Side-chain replacements in a minibinder against pyrimidine/purine nucleoside phosphorylase

The target is pyrimidine/purine nucleoside phosphorylase from Enterobacteriaceae. Its site is built mostly from strands, with adjoining loops, and mixes aromatic and aliphatic patches with glutamates and accessible backbone.

Target sequence: MLQSNEYFSGKVKSIGFTSSSTGRASVGVMEPGEYTFGTAQPEEMTVISGALHVLLPGETEWKTYEAGQLFNVPGHSEFHLQVADTTTYLCRYL

The starting 63-residue minibinder: PKPVIMSEEEYREREEEFARIAEEEFGVSREAAVRAFRALRRMNVAIAREHIRAFIRRIFGLQ

Predicted complex (target, then binder):
């Protein structure tokens, strides 16, 4: 079953799903802005188009991830994103 | 991932911590720090305690 999500007054939208190739996953789009997200379980975030400027748990510097790059977020954690231009991503729940 | 939601009390406590660190460690006036924090809050940014310094550096162009 596809699950539609909308956050931040429509500036972030995602569709949750499960497939054999991804397991539990979401694909989404983020408009320009700054966002704080949290995790229950560990997650793998892959940038599909655009870029995410990311501040991860336990880190003190922002890092930029572009199309084709990925980063992992520990479970039960919070991370920050800065988006300069509309960006798309895949999130896998691990 | 899901958006972080902080309570009104958590935001007040984080604002005070943010302003204190900005003034004491970076020499940024408390008034400027509070304005910056509230601008981020209006955009629903919930600054984690461990990241306060990273936000101050980025916002005020500091090292």

All structures and effects on binding here come from a model's predictions, and none is measured. Each mutant is made from the incumbent, the best design so far, and compared with it. Residues are the binder's unless assigned to the target.

Initially, the binder's N-terminus runs along target T36 to G38. The loop after helix 2 crosses from target E34 to G58, and helix 3 lies against target L55, W62 and H80.

L40M+R58P ranks far lower, with no reliable placement of the binder. In the incumbent, L40 in helix 2 only grazes target E34, while R58 forms a salt bridge with that glutamate and leans on target W62. Proline removes the charge and probably distorts helix 3, though its effect is not isolated.

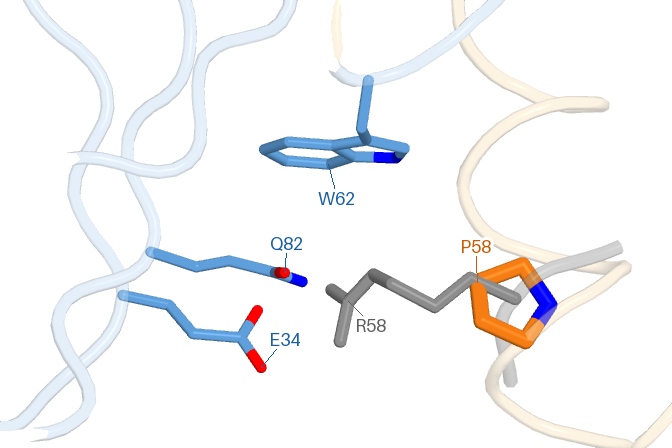
R58P near target E34, W62 and Q82, with the old side chain gray, the new one orange and target residues blue. Only one of the repeated predictions is pictured each time, with dashes for its possible hydrogen bonds; the discussion ignores those that don't recur across predictions.

P1L+V4Y+F55N ranks lower. Leucine still sits among target F37, M45 and F79, and tyrosine keeps the contacts of V4. Asparagine, however, hardly reaches target L55, W62 and H80, where the phenyl ring lay, and H51 loses its hydrogen bond to target H80. Lost aromatic packing is a plausible cause.

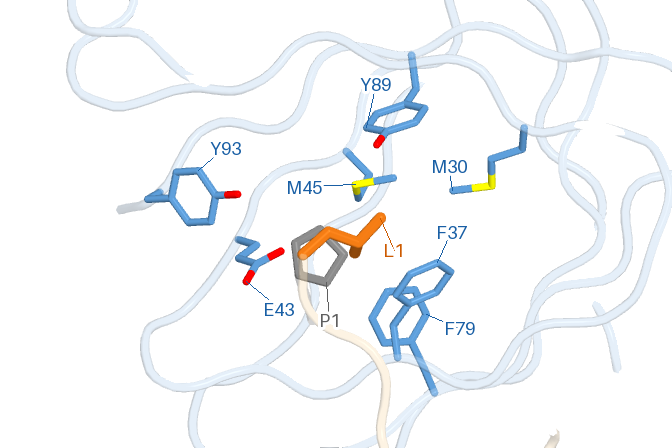
P1L among target F37, E43, M45, F79, Y89 and Y93.

With A46V+A48L the design ranks much lower, and its binding mode is uncertain. Both alanines are in the loop, A46 bonding through its backbone to target T36 and A48 lying near target E78 and H80. Together, the larger side chains may crowd this stretch.

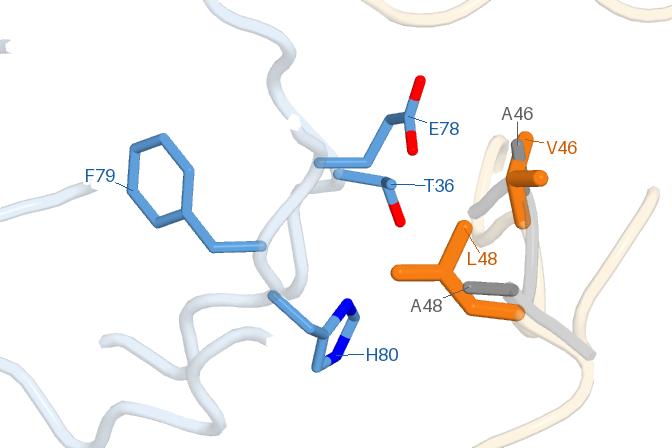
A46V+A48L beside target T36, E78, F79 and H80.

P1I+A46N also ranks far lower and yields no trustworthy complex. It exchanges the compact ring nestled against target F37, M45 and F79 for a branched chain, and puts an amide beside target T36. Either could be responsible.

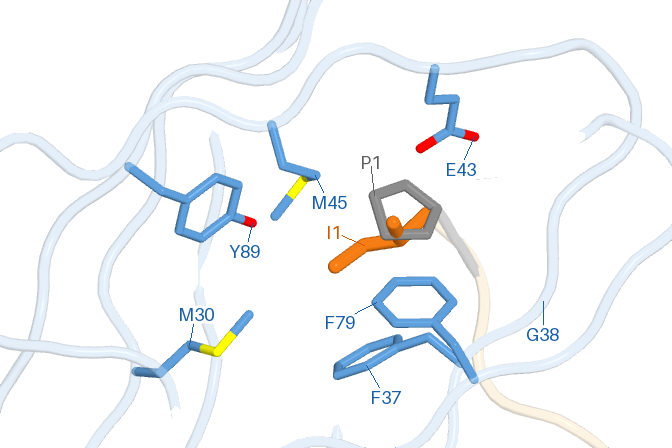
P1I among target F37, E43, M45 and F79.

R58M ranks lower. Methionine preserves the packing against target W62 but cannot form the salt bridge to target E34. Since this is the only replacement, it suggests that arginine's charged tip matters beyond the bulk of its chain.

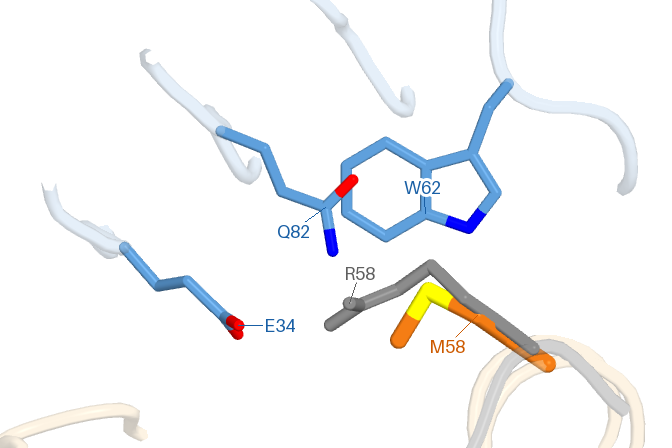
R58M near target E34, W62 and Q82.

The A48E+E50Q+R58K mutant ranks far lower, and the binder cannot be placed with confidence. It puts a negative charge near target E78, neutralizes the loop glutamate that rests on target P57 and bonds to the target G58 backbone, and shortens the partner of target E34. Repulsion from target E78 is plausible, but lysine's ability to stand in for arginine cannot be judged from this combination.

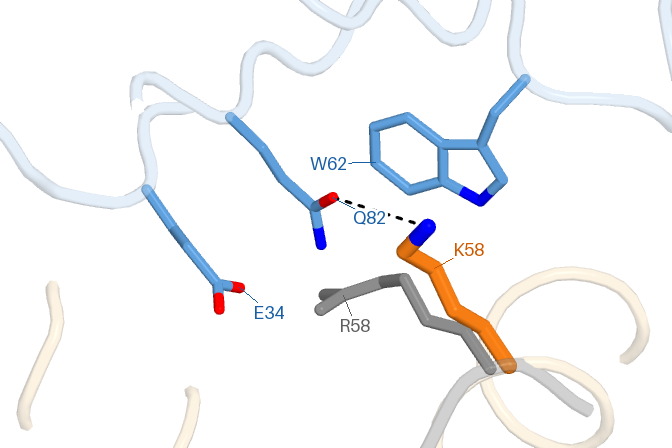
R58K near target E34, W62 and Q82.

A54V ranks higher and becomes the incumbent. In helix 3, valine keeps alanine's contact with target L55 and also reaches target T60, probably filling spare room with its added methyl groups. The interface adjusts elsewhere: N44 gains a backbone hydrogen bond with target T36, while M43, F55 and R58 stop packing against target E34, L55 and W62, respectively.

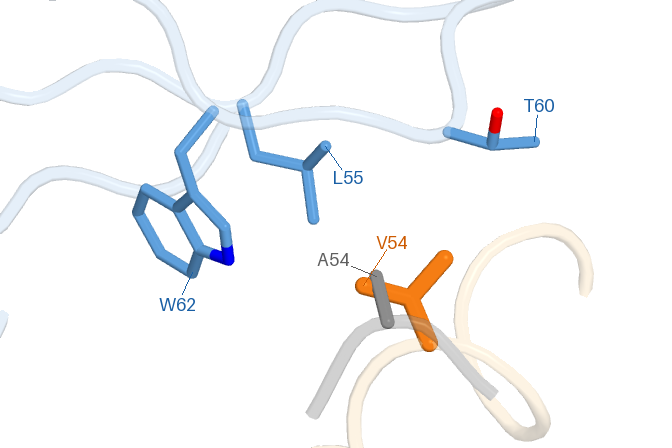
A54V beside target L55, T60 and W62.

Y11W+A48S ranks higher, and both replacements are carried forward. Where alanine made only glancing contact, serine rests against target E78 and hydrogen-bonds to target H80, although the N44 backbone bond disappears. Position 11 in helix 1 has no consistent target contact before or after. A small hydroxyl may suit this polar spot, but tryptophan could also act through the binder's fold.

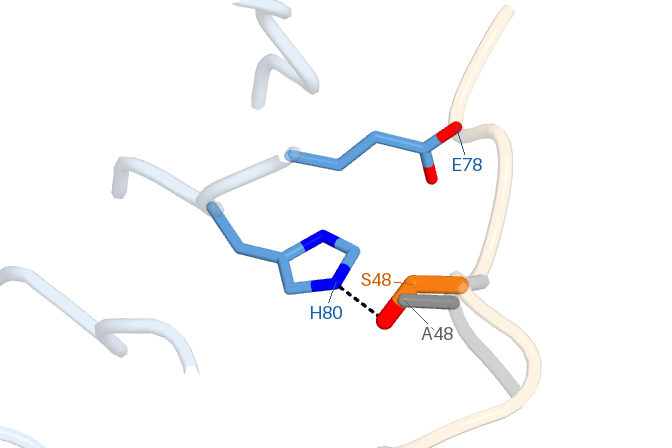
A48S beside target E78 and H80.

K2E+S48Y+E50L ranks much lower. Position 2 retains its backbone bond with target G38, and tyrosine adds contacts with target P57 and S77. Leucine, though, gives up the glutamate's hold on target P57 and G58. V4 also loses its backbone bond with target T36, and F55 its packing against target W62. These losses suggest a shifted binder, for which a new salt bridge from R14 to target E78 does not compensate.

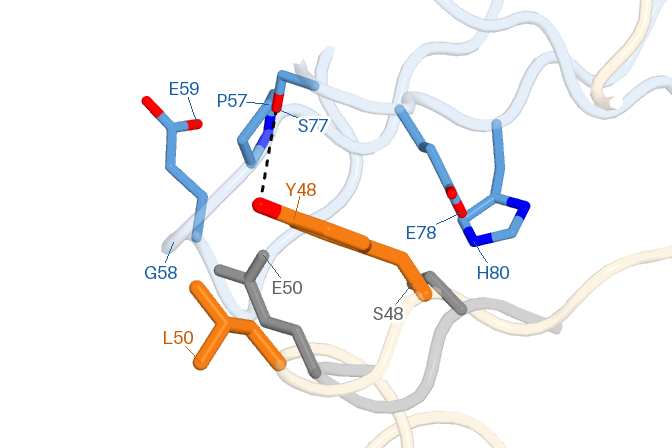
S48Y+E50L near target P57, G58, S77, E78 and H80.

With V4A+L40Y+M43K the design ranks higher and takes over as the incumbent. Alanine no longer packs against target F37 but preserves the backbone bond with target T36. In helix 2, tyrosine now lies against target E34 and hydrogen-bonds to it, while position 43 stays peripheral. P1 trades contact with target E43 for target Y89, and V45 gains target Y35. The tyrosine's reach and hydroxyl offer an attractive explanation, though the three replacements are not separated.

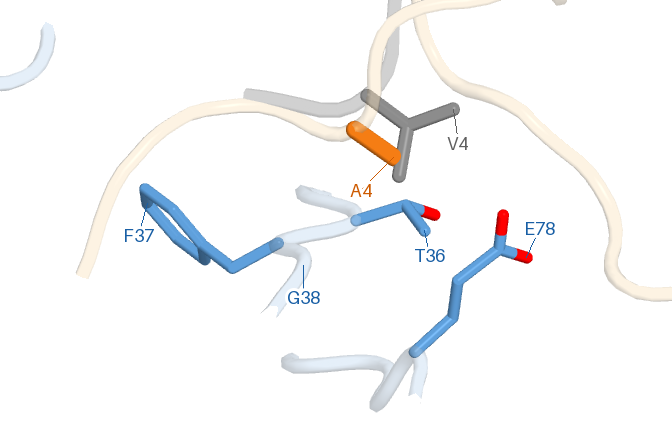
V4A beside target T36, F37, G38 and E78.

K43R ranks about the same, so lysine stays. Arginine exchanges a faint contact with target F8 for a salt bridge to target E34, and R14 pairs with target E78. The contacts do not explain why these additions bring no gain; perhaps target E34 is already well served by Y40 and R58.

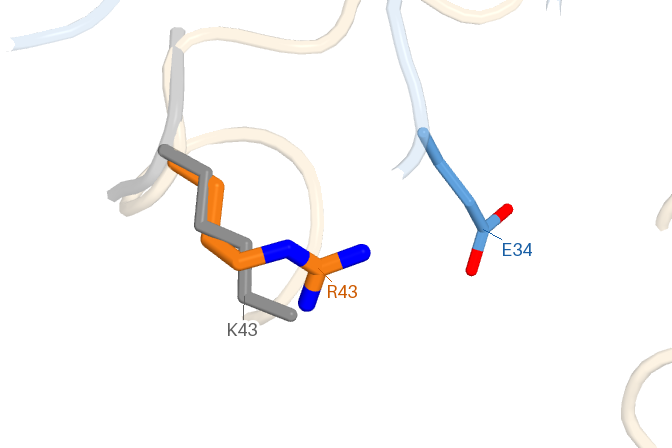
K43R near target E34.

A46T leaves the ranking essentially unchanged and is not kept. The backbone hydrogen bond to target T36 survives, though the packing against it goes. A small branched side chain is thus tolerated in this incumbent, which cautions against blaming valine alone for the earlier A46V+A48L result.

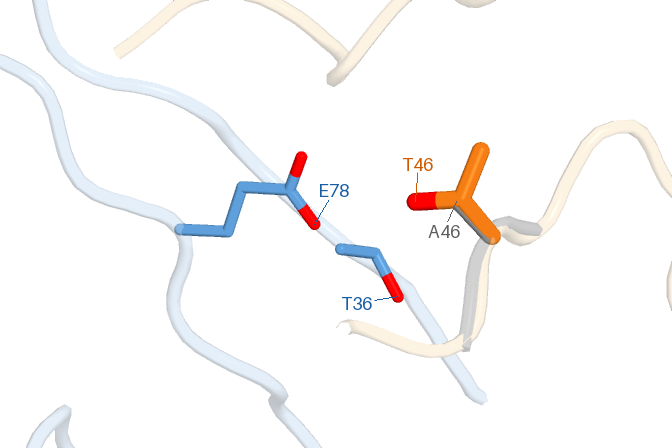
A46T beside target T36 and E78.

P3W+S48Q+F55L ranks far lower, without a dependable binding mode. A bulky indole replaces the proline fitted against target Y7, F8 and F37, a longer amide replaces the serine bonded to target H80, and the aromatic ring against target W62 is removed. Any of these could spoil the fit.

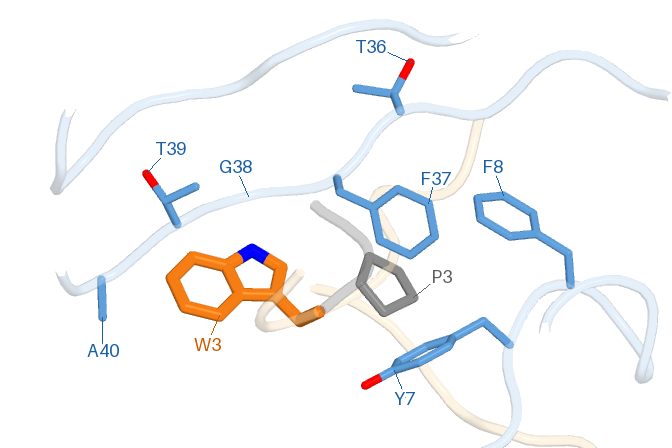
P3W near target Y7, F8 and F37.

For V45D+A46H+E50T the ranking is much lower. Aspartate abandons valine's packing on target E34 and Y35, possibly repelled by the glutamate. Histidine touches target T36 and E78 but loses the backbone hydrogen bond, and threonine keeps the bond to target G58 while leaving target P57. Y40 also stops hydrogen-bonding to target E34, so the disturbance extends beyond the loop.

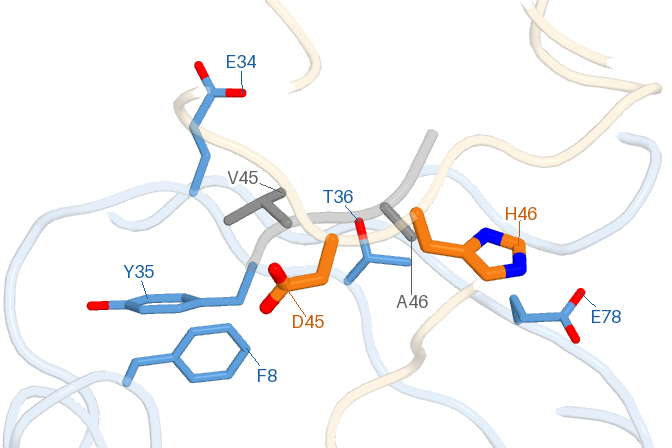
V45D+A46H near target F8, E34, Y35, T36 and E78.

P1K+V45A ranks far lower and gives no convincing complex. Lysine brings a charged side chain to the largely nonpolar pocket of target F37, M45, F79, Y89 and C91, while alanine trims the side chain that covers target E34 and Y35. Both burying a charge and losing packing could be costly.

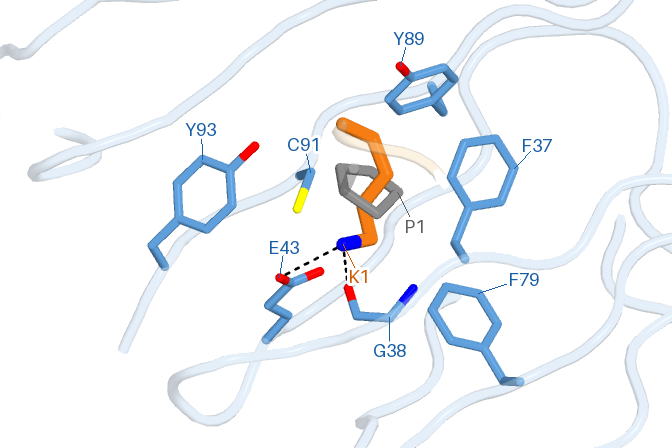
P1K among target F37, E43, F79, Y89 and C91.

The K2E+I47F+F55L mutant ranks much lower, with the binder's position unresolved. It reverses the charge of a residue that holds target G38 through its backbone, enlarges a loop residue that only brushes target H80, and removes the ring lying on target W62 and H80. Their individual shares are unknown.

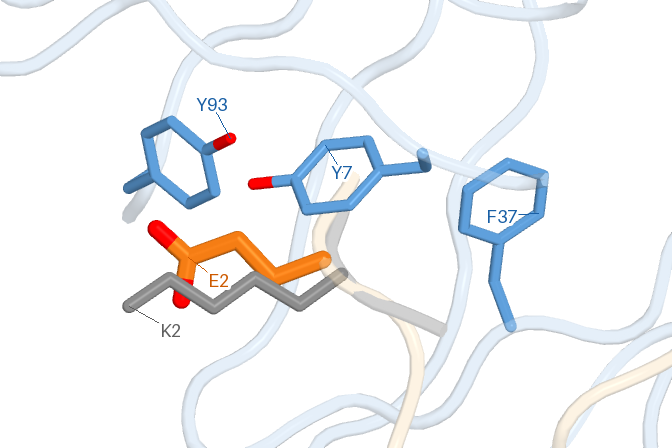
K2E near target Y7, F37 and Y93.

E50F+F55L ranks far lower and likewise lacks a reliable placement. Phenylalanine cannot reproduce the glutamate's hydrogen bond to the target G58 backbone, and leucine offers no flat face to target W62 and H80. Two neighbouring anchors may be weakened at once.

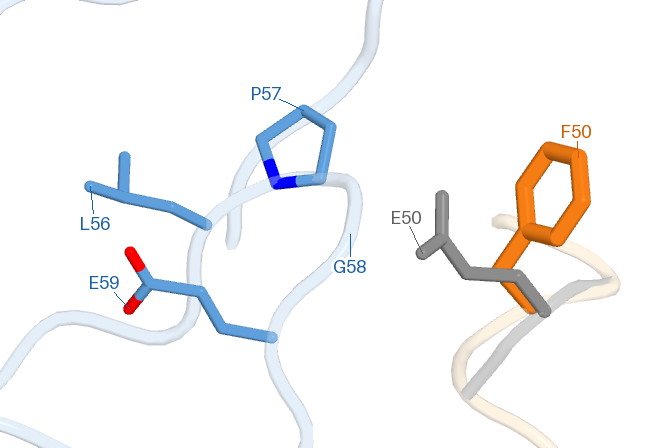
E50F, laid onto the earlier design's pose, near target L56, P57, G58 and E59.

V45S+F55L ranks much lower. Serine loses valine's contacts with target E34 and Y35, leucine scarcely reaches target W62 and H80, and Y40 lets go of target E34. Reduced nonpolar packing is a reasonable reading. Every mutant that alters V45 or F55 ranks lower, although neither is ever replaced alone.

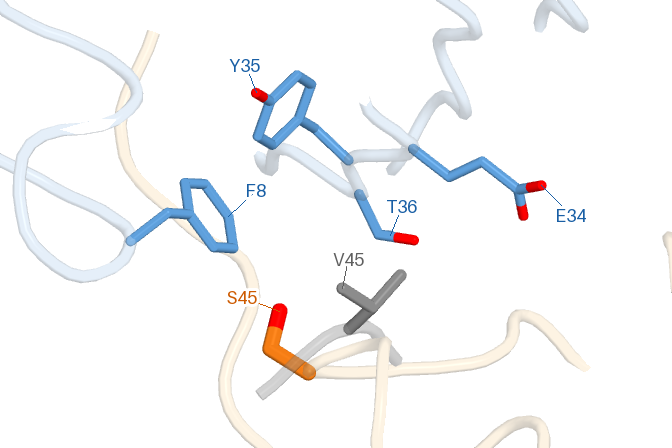
V45S near target F8, E34, Y35 and T36.

The best design overall carries V4A+Y11W+L40Y+M43K+A48S+A54V. It ranks far higher than the start, and its interface is predicted with confidence.

Final sequence: PKPAIMSEEEWREREEEFARIAEEEFGVSREAAVRAFRAYRRKNVAISREHIRVFIRRIFGLQ

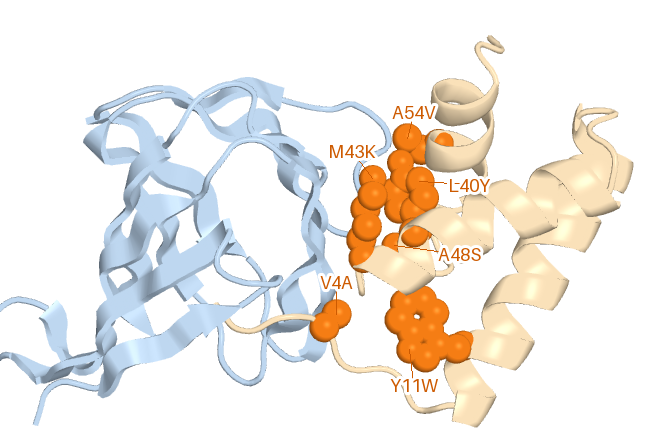
The final complex, with the target pale blue, the binder pale orange and the side chains that differ from the start as orange spheres.

The predictions favor an N-terminus with compact prolines at positions 1 and 3 against the aromatic surface around target F37, and with the backbone of positions 2 and 4 paired to target G38 and T36. Around target E34, they favor tyrosine at 40, a nonpolar valine at 45 and arginine at 58. In the loop, the preferred pattern is alanine or threonine at 46, a small hydroxyl at 48 for target H80, and E50 and H51 bonding to the backbone of the target loop from L56 to E59. Helix 3 does best with valine at 54 against target L55 and an aromatic ring at 55 against target W62 and H80.

Single replacements support V54 and R58 directly, while the other preferences rest mainly on contacts and combined replacements. With that caution, the predictions argue against a charged side chain at 1 or 45, bulk at 3 or 48, a nonpolar residue at 50, and losing the ring at 55 or the salt bridge at 58.